How does a helical protein grip a surface where greasy side chains, exposed backbone and charged groups sit side by side? That is the problem posed by this site on the co-chaperonin GroES from the Patescibacteria group. A binder has to cover the nonpolar patches without stranding polar groups away from water.

The target sequence: MAKKPNIEPLGENVLIEPAKSNSKTASGIVLPDTSEEKPQEGVVIAVGMDKKIKVKAGQKVIYSKYSGNEIKIGEAEYLLVKNEDILAIVK

The starting design, a 92-residue minibinder: SREDRREFRRLMREFERFLRRDDDDEDFKDEAYRYLSQMIILGLQMRDERGRREARRFRDFMIRLAEIDDEISQAEFRRRLLDFLREVMAEQ

Predicted structure:
């Protein structure tokens, strides 16, 4: 096999690493549970080939989780979202 | 797995060869970021502490590089990337 990674975004898809949740376990100090918020922050890990994509790998973004697909890579959780659901580049 | 680690090292060597070519292609930076993305994903796929550490290492470097790549020359971009990659390779 020429390439080994089993995930490569196609078309307008973007692979995002979500920012960590502020939630704590029930036995610790209780923080607001905001895991249900629509806009989320994350880091772009990989982008598809579509020229409409304006974000680049390495950038921090705000995105809508609504239409994204959760995937695991190893033991880590990632999101595959469409370019149209990326709302802003942070900074 | 042993196969995943072999692929990780193979891709690293391929990436280093890519970086040694002269920098005359408008797609150079895009392709470099594709290599970085692939290194991250392969590291995570190993499912062990070393793989996670390597993935984090590449991820952190990618973020820092992305913050400054519009402010440095393509020669400096390549130099930083080569230095990073060779340091990782020396530790293998």

Every structure and change in binding here is computed, not measured. Each step tests a substitution on the baseline, the best design so far, and only improvements are carried forward.

Q: The binder's Ala66, on helix 3, rests against target Gly58. Should we expect A66I to improve binding?

A: No, expect a steep decline. The variant has no reliably predicted pose. A branched side chain may be too bulky so close to the target's backbone.

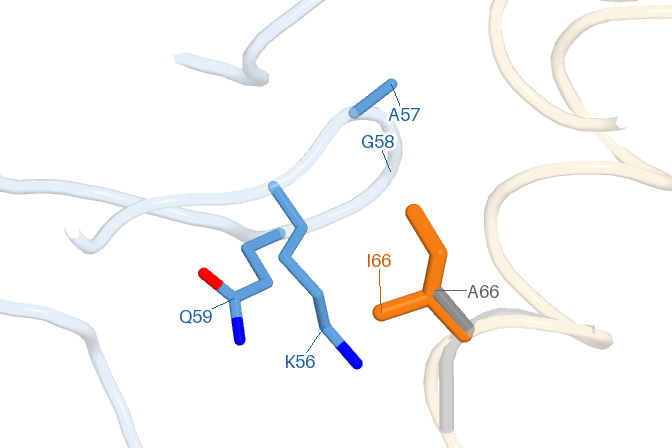
A66I overlaid on the earlier pose near target Ala57, Gly58 and Gln59, with the old side chain gray, the new one orange and target residues blue. These views use one predicted model apiece and draw its polar contacts as dashes; the description keeps to bonds found in a majority of the models.

Q: Ile63, also on helix 3, packs against target Val43. Does binding survive I63T intact?

A: No, it is predicted to weaken. Threonine only grazes target Val43, Gly58 and Lys60, and binder Arg59 loses its packing on target Glu17. The smaller, more polar side chain probably covers the valine poorly.

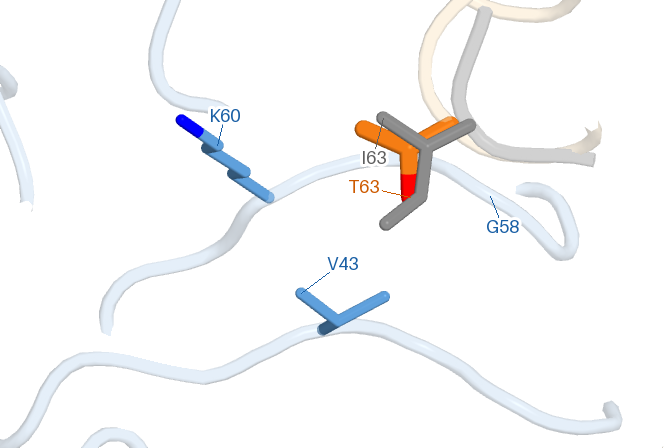
I63T beside target Val43, Gly58 and Lys60.

Q: Gln38, on the binder's helix 2, lies against target Pro5. Up, down or flat: where does Q38F send binding?

A: Far down, in the prediction. No dependable pose emerges, so there are no contacts to explain the drop.

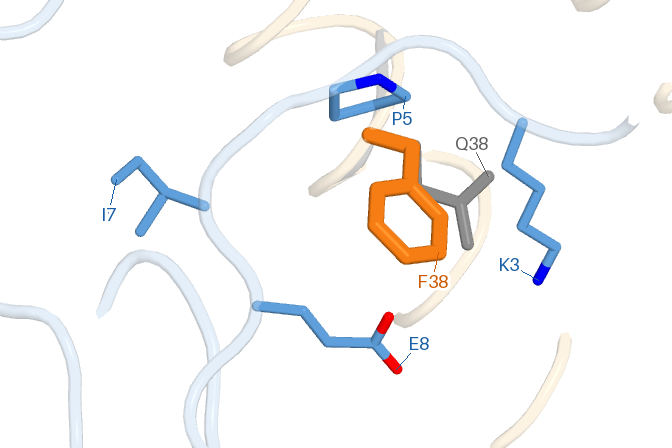
Q38F overlaid on the earlier pose near target Lys3, Pro5, Ile7 and Glu8.

Q: Ser37, on helix 2, hydrogen-bonds to the backbone of target Ile45 and touches Ala46. Does the S37N variant bind more tightly or more loosely than the baseline?

A: Much more loosely, as modelled, and it cannot be placed with confidence. A backbone partner has little freedom to move, so the longer asparagine may not fit where serine's hydroxyl does.

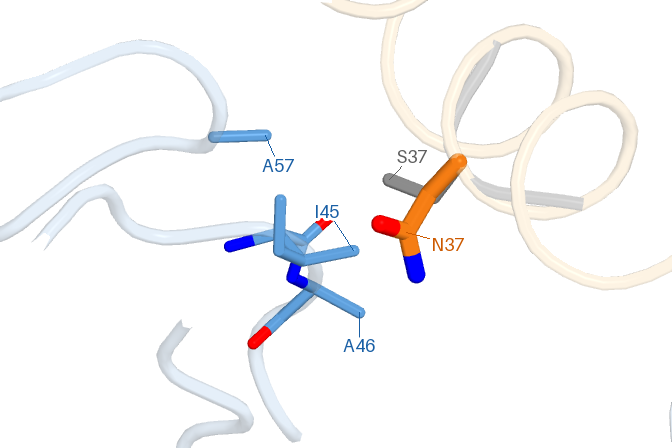
S37N overlaid on the earlier pose near target Ile45, Ala46 and Ala57.

Q: Arg59, on helix 3, packs against target Glu17 and forms a salt bridge with it. Any benefit from R59H?

A: None, it is a large predicted liability, and the pose becomes uncertain. Histidine's rigid, polar ring may be an awkward match for this spot.

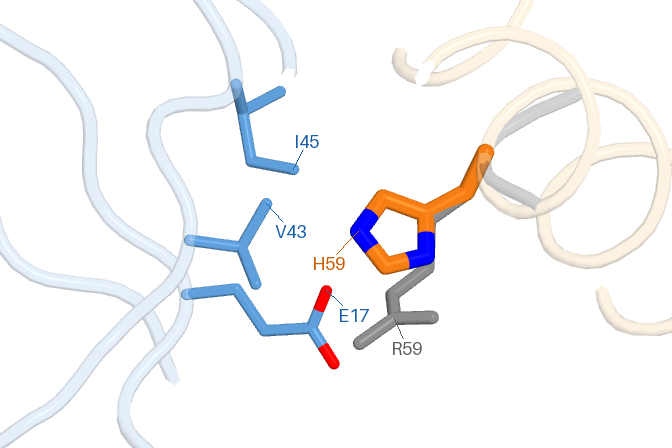
R59H overlaid on the earlier pose near target Glu17, Val43 and Ile45.

Q: Leu42, on helix 2, touches target Pro5. How would L42F change the interaction?

A: It is predicted to strengthen it, and L42F joins the baseline. Phe42 meets the same proline. Aromatic faces pair well with proline rings, which may explain the gain.

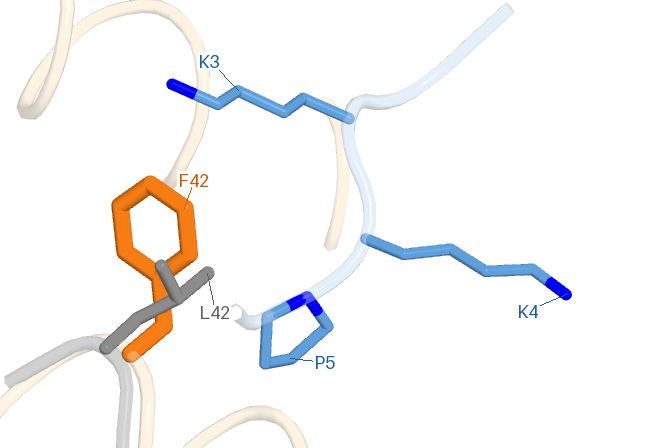
L42F beside target Lys3, Lys4 and Pro5.

Q: Tyr33, on helix 2, leans on target Ala57. If we introduce Y33R, should the binder improve?

A: Yes, improvement is expected, and Y33R is kept alongside L42F. Arg33 packs against target Lys56 instead. Both are positive, so the gain is not obvious from this contact, though their long hydrocarbon stems may lie together.

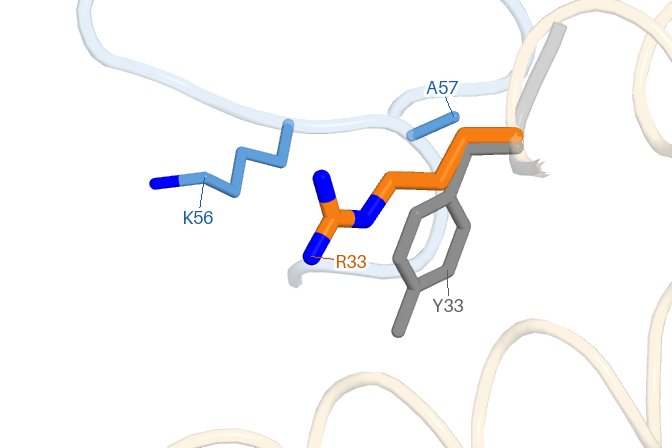
Y33R beside target Lys56 and Ala57.

Q: In this baseline, binder Ala66 touches target Gly58 and Gln59. Does binding come through A66H unharmed?

A: No, modelled binding weakens. His66 keeps both contacts and hydrogen-bonds to Gln59, while binder Asp30 gains a salt bridge to target Lys56. As with isoleucine, the extra bulk probably carries a cost, here outweighing the new bonds.

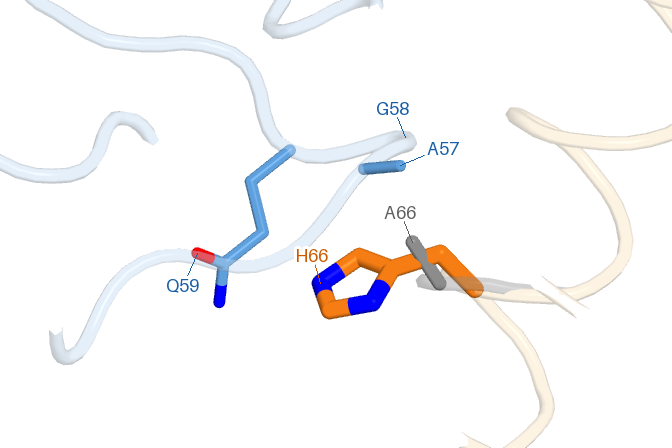
A66H beside target Ala57, Gly58 and Gln59.

Q: Glu7, on the binder's helix 1, only brushes target Lys3. Is binding up, down or flat with E7I?

A: Sharply down, by prediction. Ile7 brushes the same lysine, so the contacts do not account for the loss.

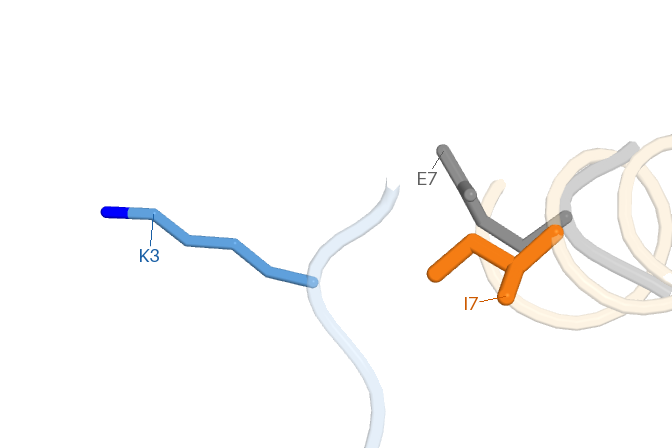
E7I beside target Lys3, with the old binder overlaid on the new pose.

Q: E7G removes that same side chain at the edge of target Lys3. Is the grip tighter or looser?

A: Neither, it is predicted to bind about as well, and Glu7 stays. Gly7 hardly reaches Lys3, while binder Leu11 gains contact with target Pro5 and binder Gln45 hydrogen-bonds to the backbone of target Asn6. The negative charge seems dispensable here, unless those gains mask its loss.

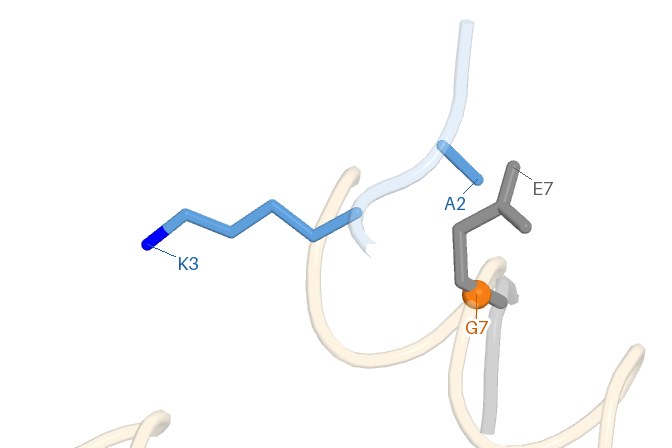
E7G beside target Ala2 and Lys3.

Q: Leu44, on helix 2, nestles against target Ile73 and Tyr78. Anything to gain from L44A?

A: No, it is a predicted liability. Alanine merely skims that patch, and binder Arg47 loses contact with target Gly74. A methyl group is probably too short to cover these hydrophobic neighbours.

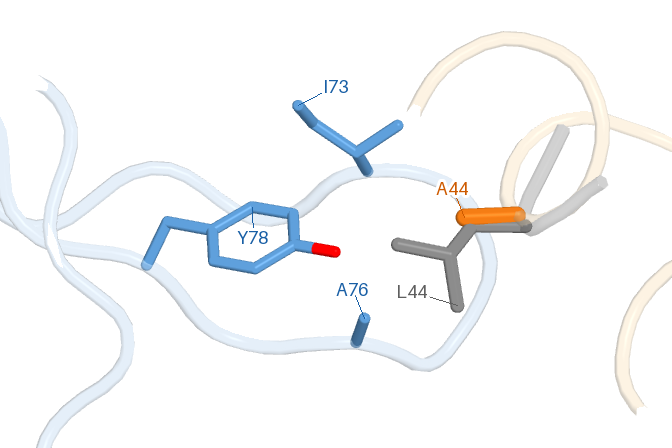
L44A beside target Ile73, Ala76 and Tyr78.

Q: Ile40, on helix 2, scarcely reaches target Ile45. What would I40F do to the interaction?

A: Little change is predicted, so Ile40 stays. Phe40 packs against target Ile45 and Tyr78, but binder Met62 loses its hold on Ile45. One contact seems to be traded for another.

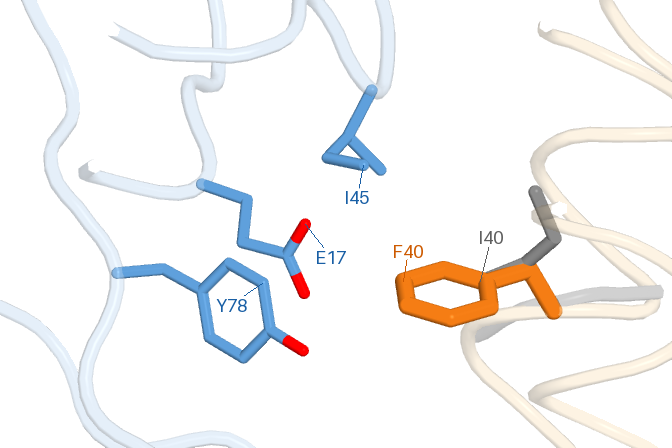
I40F beside target Glu17, Ile45 and Tyr78.

Q: Binder Gln38 now makes only glancing contact with target Lys3. Should we expect Q38W to help?

A: Yes, improvement is expected, and Q38W enters the baseline. Trp38 lies against target Lys4 and Pro5. On the binder's helix 1, Leu11 gains contacts with target Ala2 and Lys4, and Glu14 hydrogen-bonds to the backbone of that alanine. The broad ring may help settle the target's N-terminal stretch against the binder. Phenylalanine fared badly here, but on an earlier baseline, so either the ring or its surroundings could explain the difference.

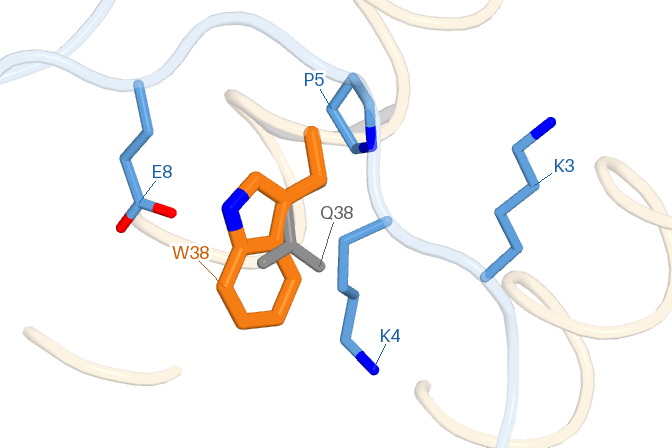
Q38W beside target Lys3, Lys4, Pro5 and Glu8.

Q: Binder Glu7 now packs against target Lys3. Does binding survive E7Q intact?

A: No, it is predicted to weaken greatly. Gln7 keeps the contact and binder Phe42 gains one with target Lys4, but binder Leu11 leaves Lys4 and binder Arg34 loses a salt bridge to target Glu8. Since glycine was tolerated earlier, these indirect shifts may matter more than the charge alone.

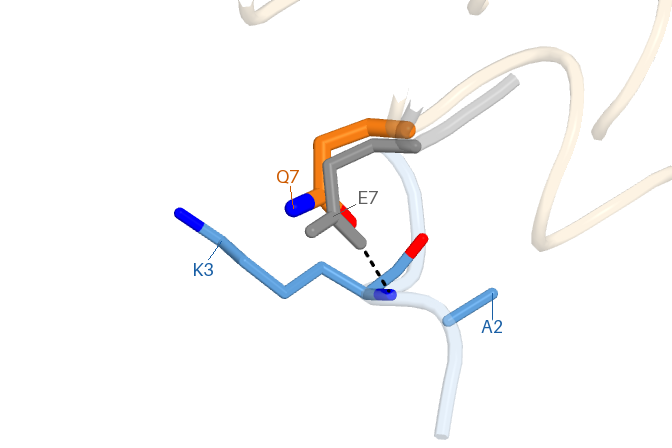
E7Q beside target Ala2 and Lys3.

Q: Binder Arg59 still packs and pairs its charge with target Glu17. Up, down or flat for R59H on this baseline?

A: Down, as computed. His59 makes a hydrogen bond to Glu17 in place of the packing and salt bridge, and binder Arg34 slips off target Met49. That bond apparently does not repay what is lost.

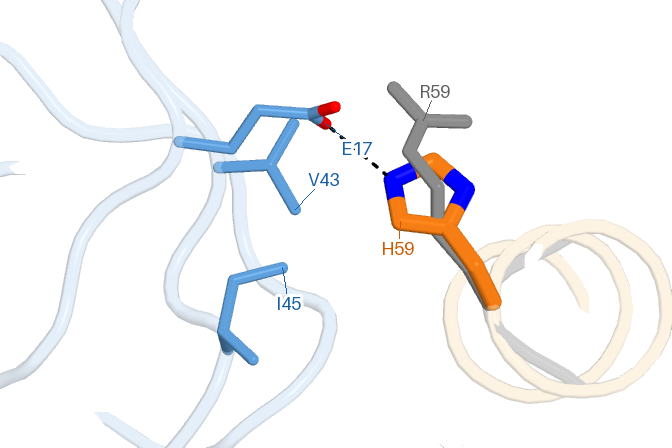
R59H beside target Glu17, Val43 and Ile45.

Q: Binder Leu44 sits against target Ile73 and Tyr78. Does L44Y bind more tightly or more loosely than the baseline?

A: Far more loosely, in the prediction. Tyr44 keeps both partners and adds target Ala76, while binder Glu7 gains a hydrogen bond to the backbone of target Lys3. The contacts alone do not explain the loss, but tyrosine may be too large or polar for this patch.

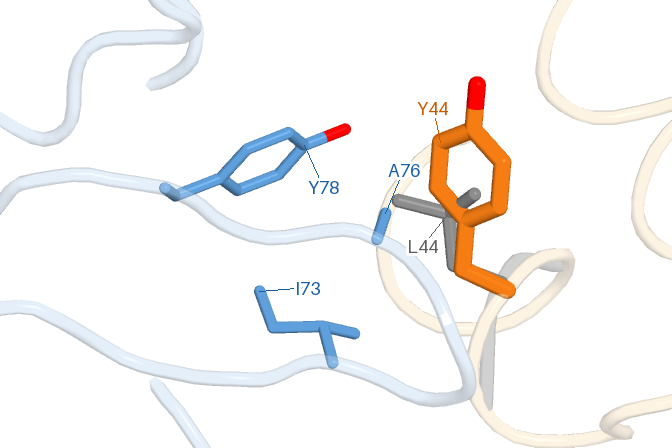
L44Y beside target Ile73, Ala76 and Tyr78.

Q: Any benefit from R59L, which replaces the binder arginine paired with target Glu17?

A: No predicted benefit and no harm, so Arg59 stays. Leu59 packs against target Ile45, binder Gln45 meets target Asn6, and binder Asp70 forms a salt bridge with target Lys91. The Glu17 bridge therefore looks replaceable, perhaps by hydrophobic packing that histidine does not supply.

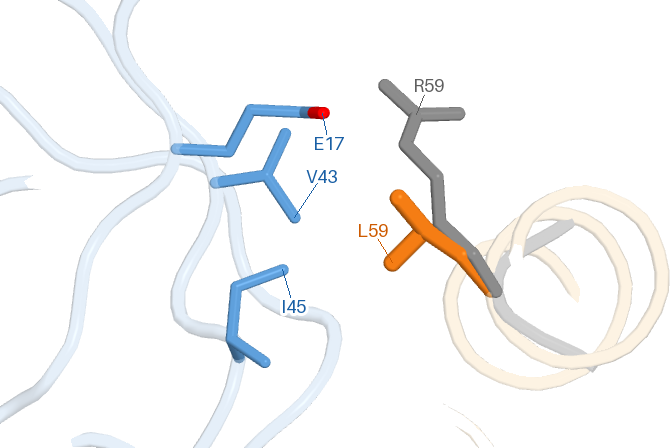
R59L beside target Glu17, Val43 and Ile45.

Q: Arg47, in a binder loop, rests on target Gly74. How would R47Q change the interaction?

A: It is expected to leave it much the same, and the baseline stands. Gln47 rests on the same glycine, suggesting that this contact needs no positive charge.

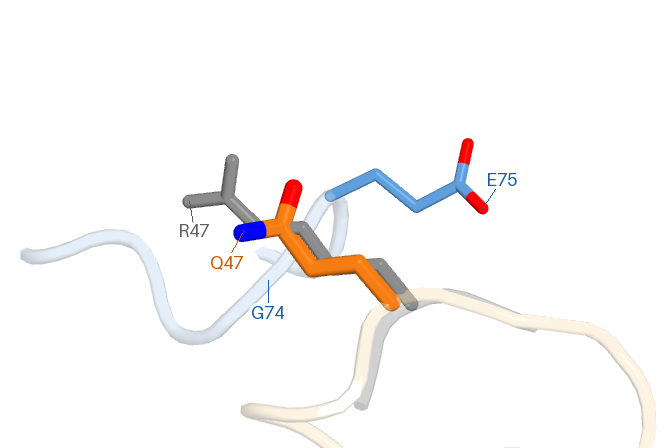
R47Q beside target Gly74 and Glu75.

The best design overall carries Y33R/Q38W/L42F. It is predicted to bind far better than the start, with a confidently modelled interface.

Its sequence: SREDRREFRRLMREFERFLRRDDDDEDFKDEARRYLSWMIIFGLQMRDERGRREARRFRDFMIRLAEIDDEISQAEFRRRLLDFLREVMAEQ

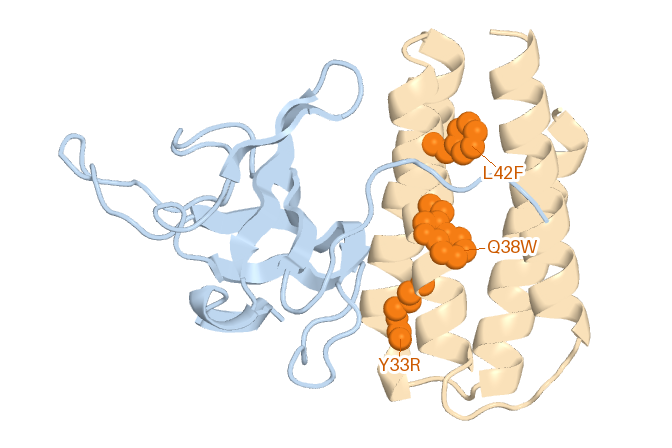
The whole final complex, with the target pale blue, the binder pale orange and the Y33R/Q38W/L42F side chains as orange spheres.

What does this target want from a binder? The predictions favor aromatic rings around target Pro5, supplied by binder Trp38 and Phe42, with helix 1 lying along the neighbouring N-terminal residues. Elsewhere on helix 2 they favor arginine over tyrosine at 33, a small serine at 37 to bond with the backbone of target Ile45, and a mid-sized leucine at 44 against target Ile73 and Tyr78.

On helix 3, they favor hydrophobic Ile63 over target Val43 and little Ala66 beside target Gly58. Binder position 59 accepts arginine or leucine, and positions 40 and 47 show some tolerance. Binder Arg34, Ile41, Arg52 and Met62 also line the interface, though none was substituted.

The predictions argue against asparagine at 37, alanine or tyrosine at 44, histidine at 59, threonine at 63, bulk at 66, and isoleucine or glutamine at 7. Phenylalanine at 38 also fares poorly in the starting design. Extra contacts alone do not ensure better predicted binding, and each side chain seems to need the right size and polarity for its patch.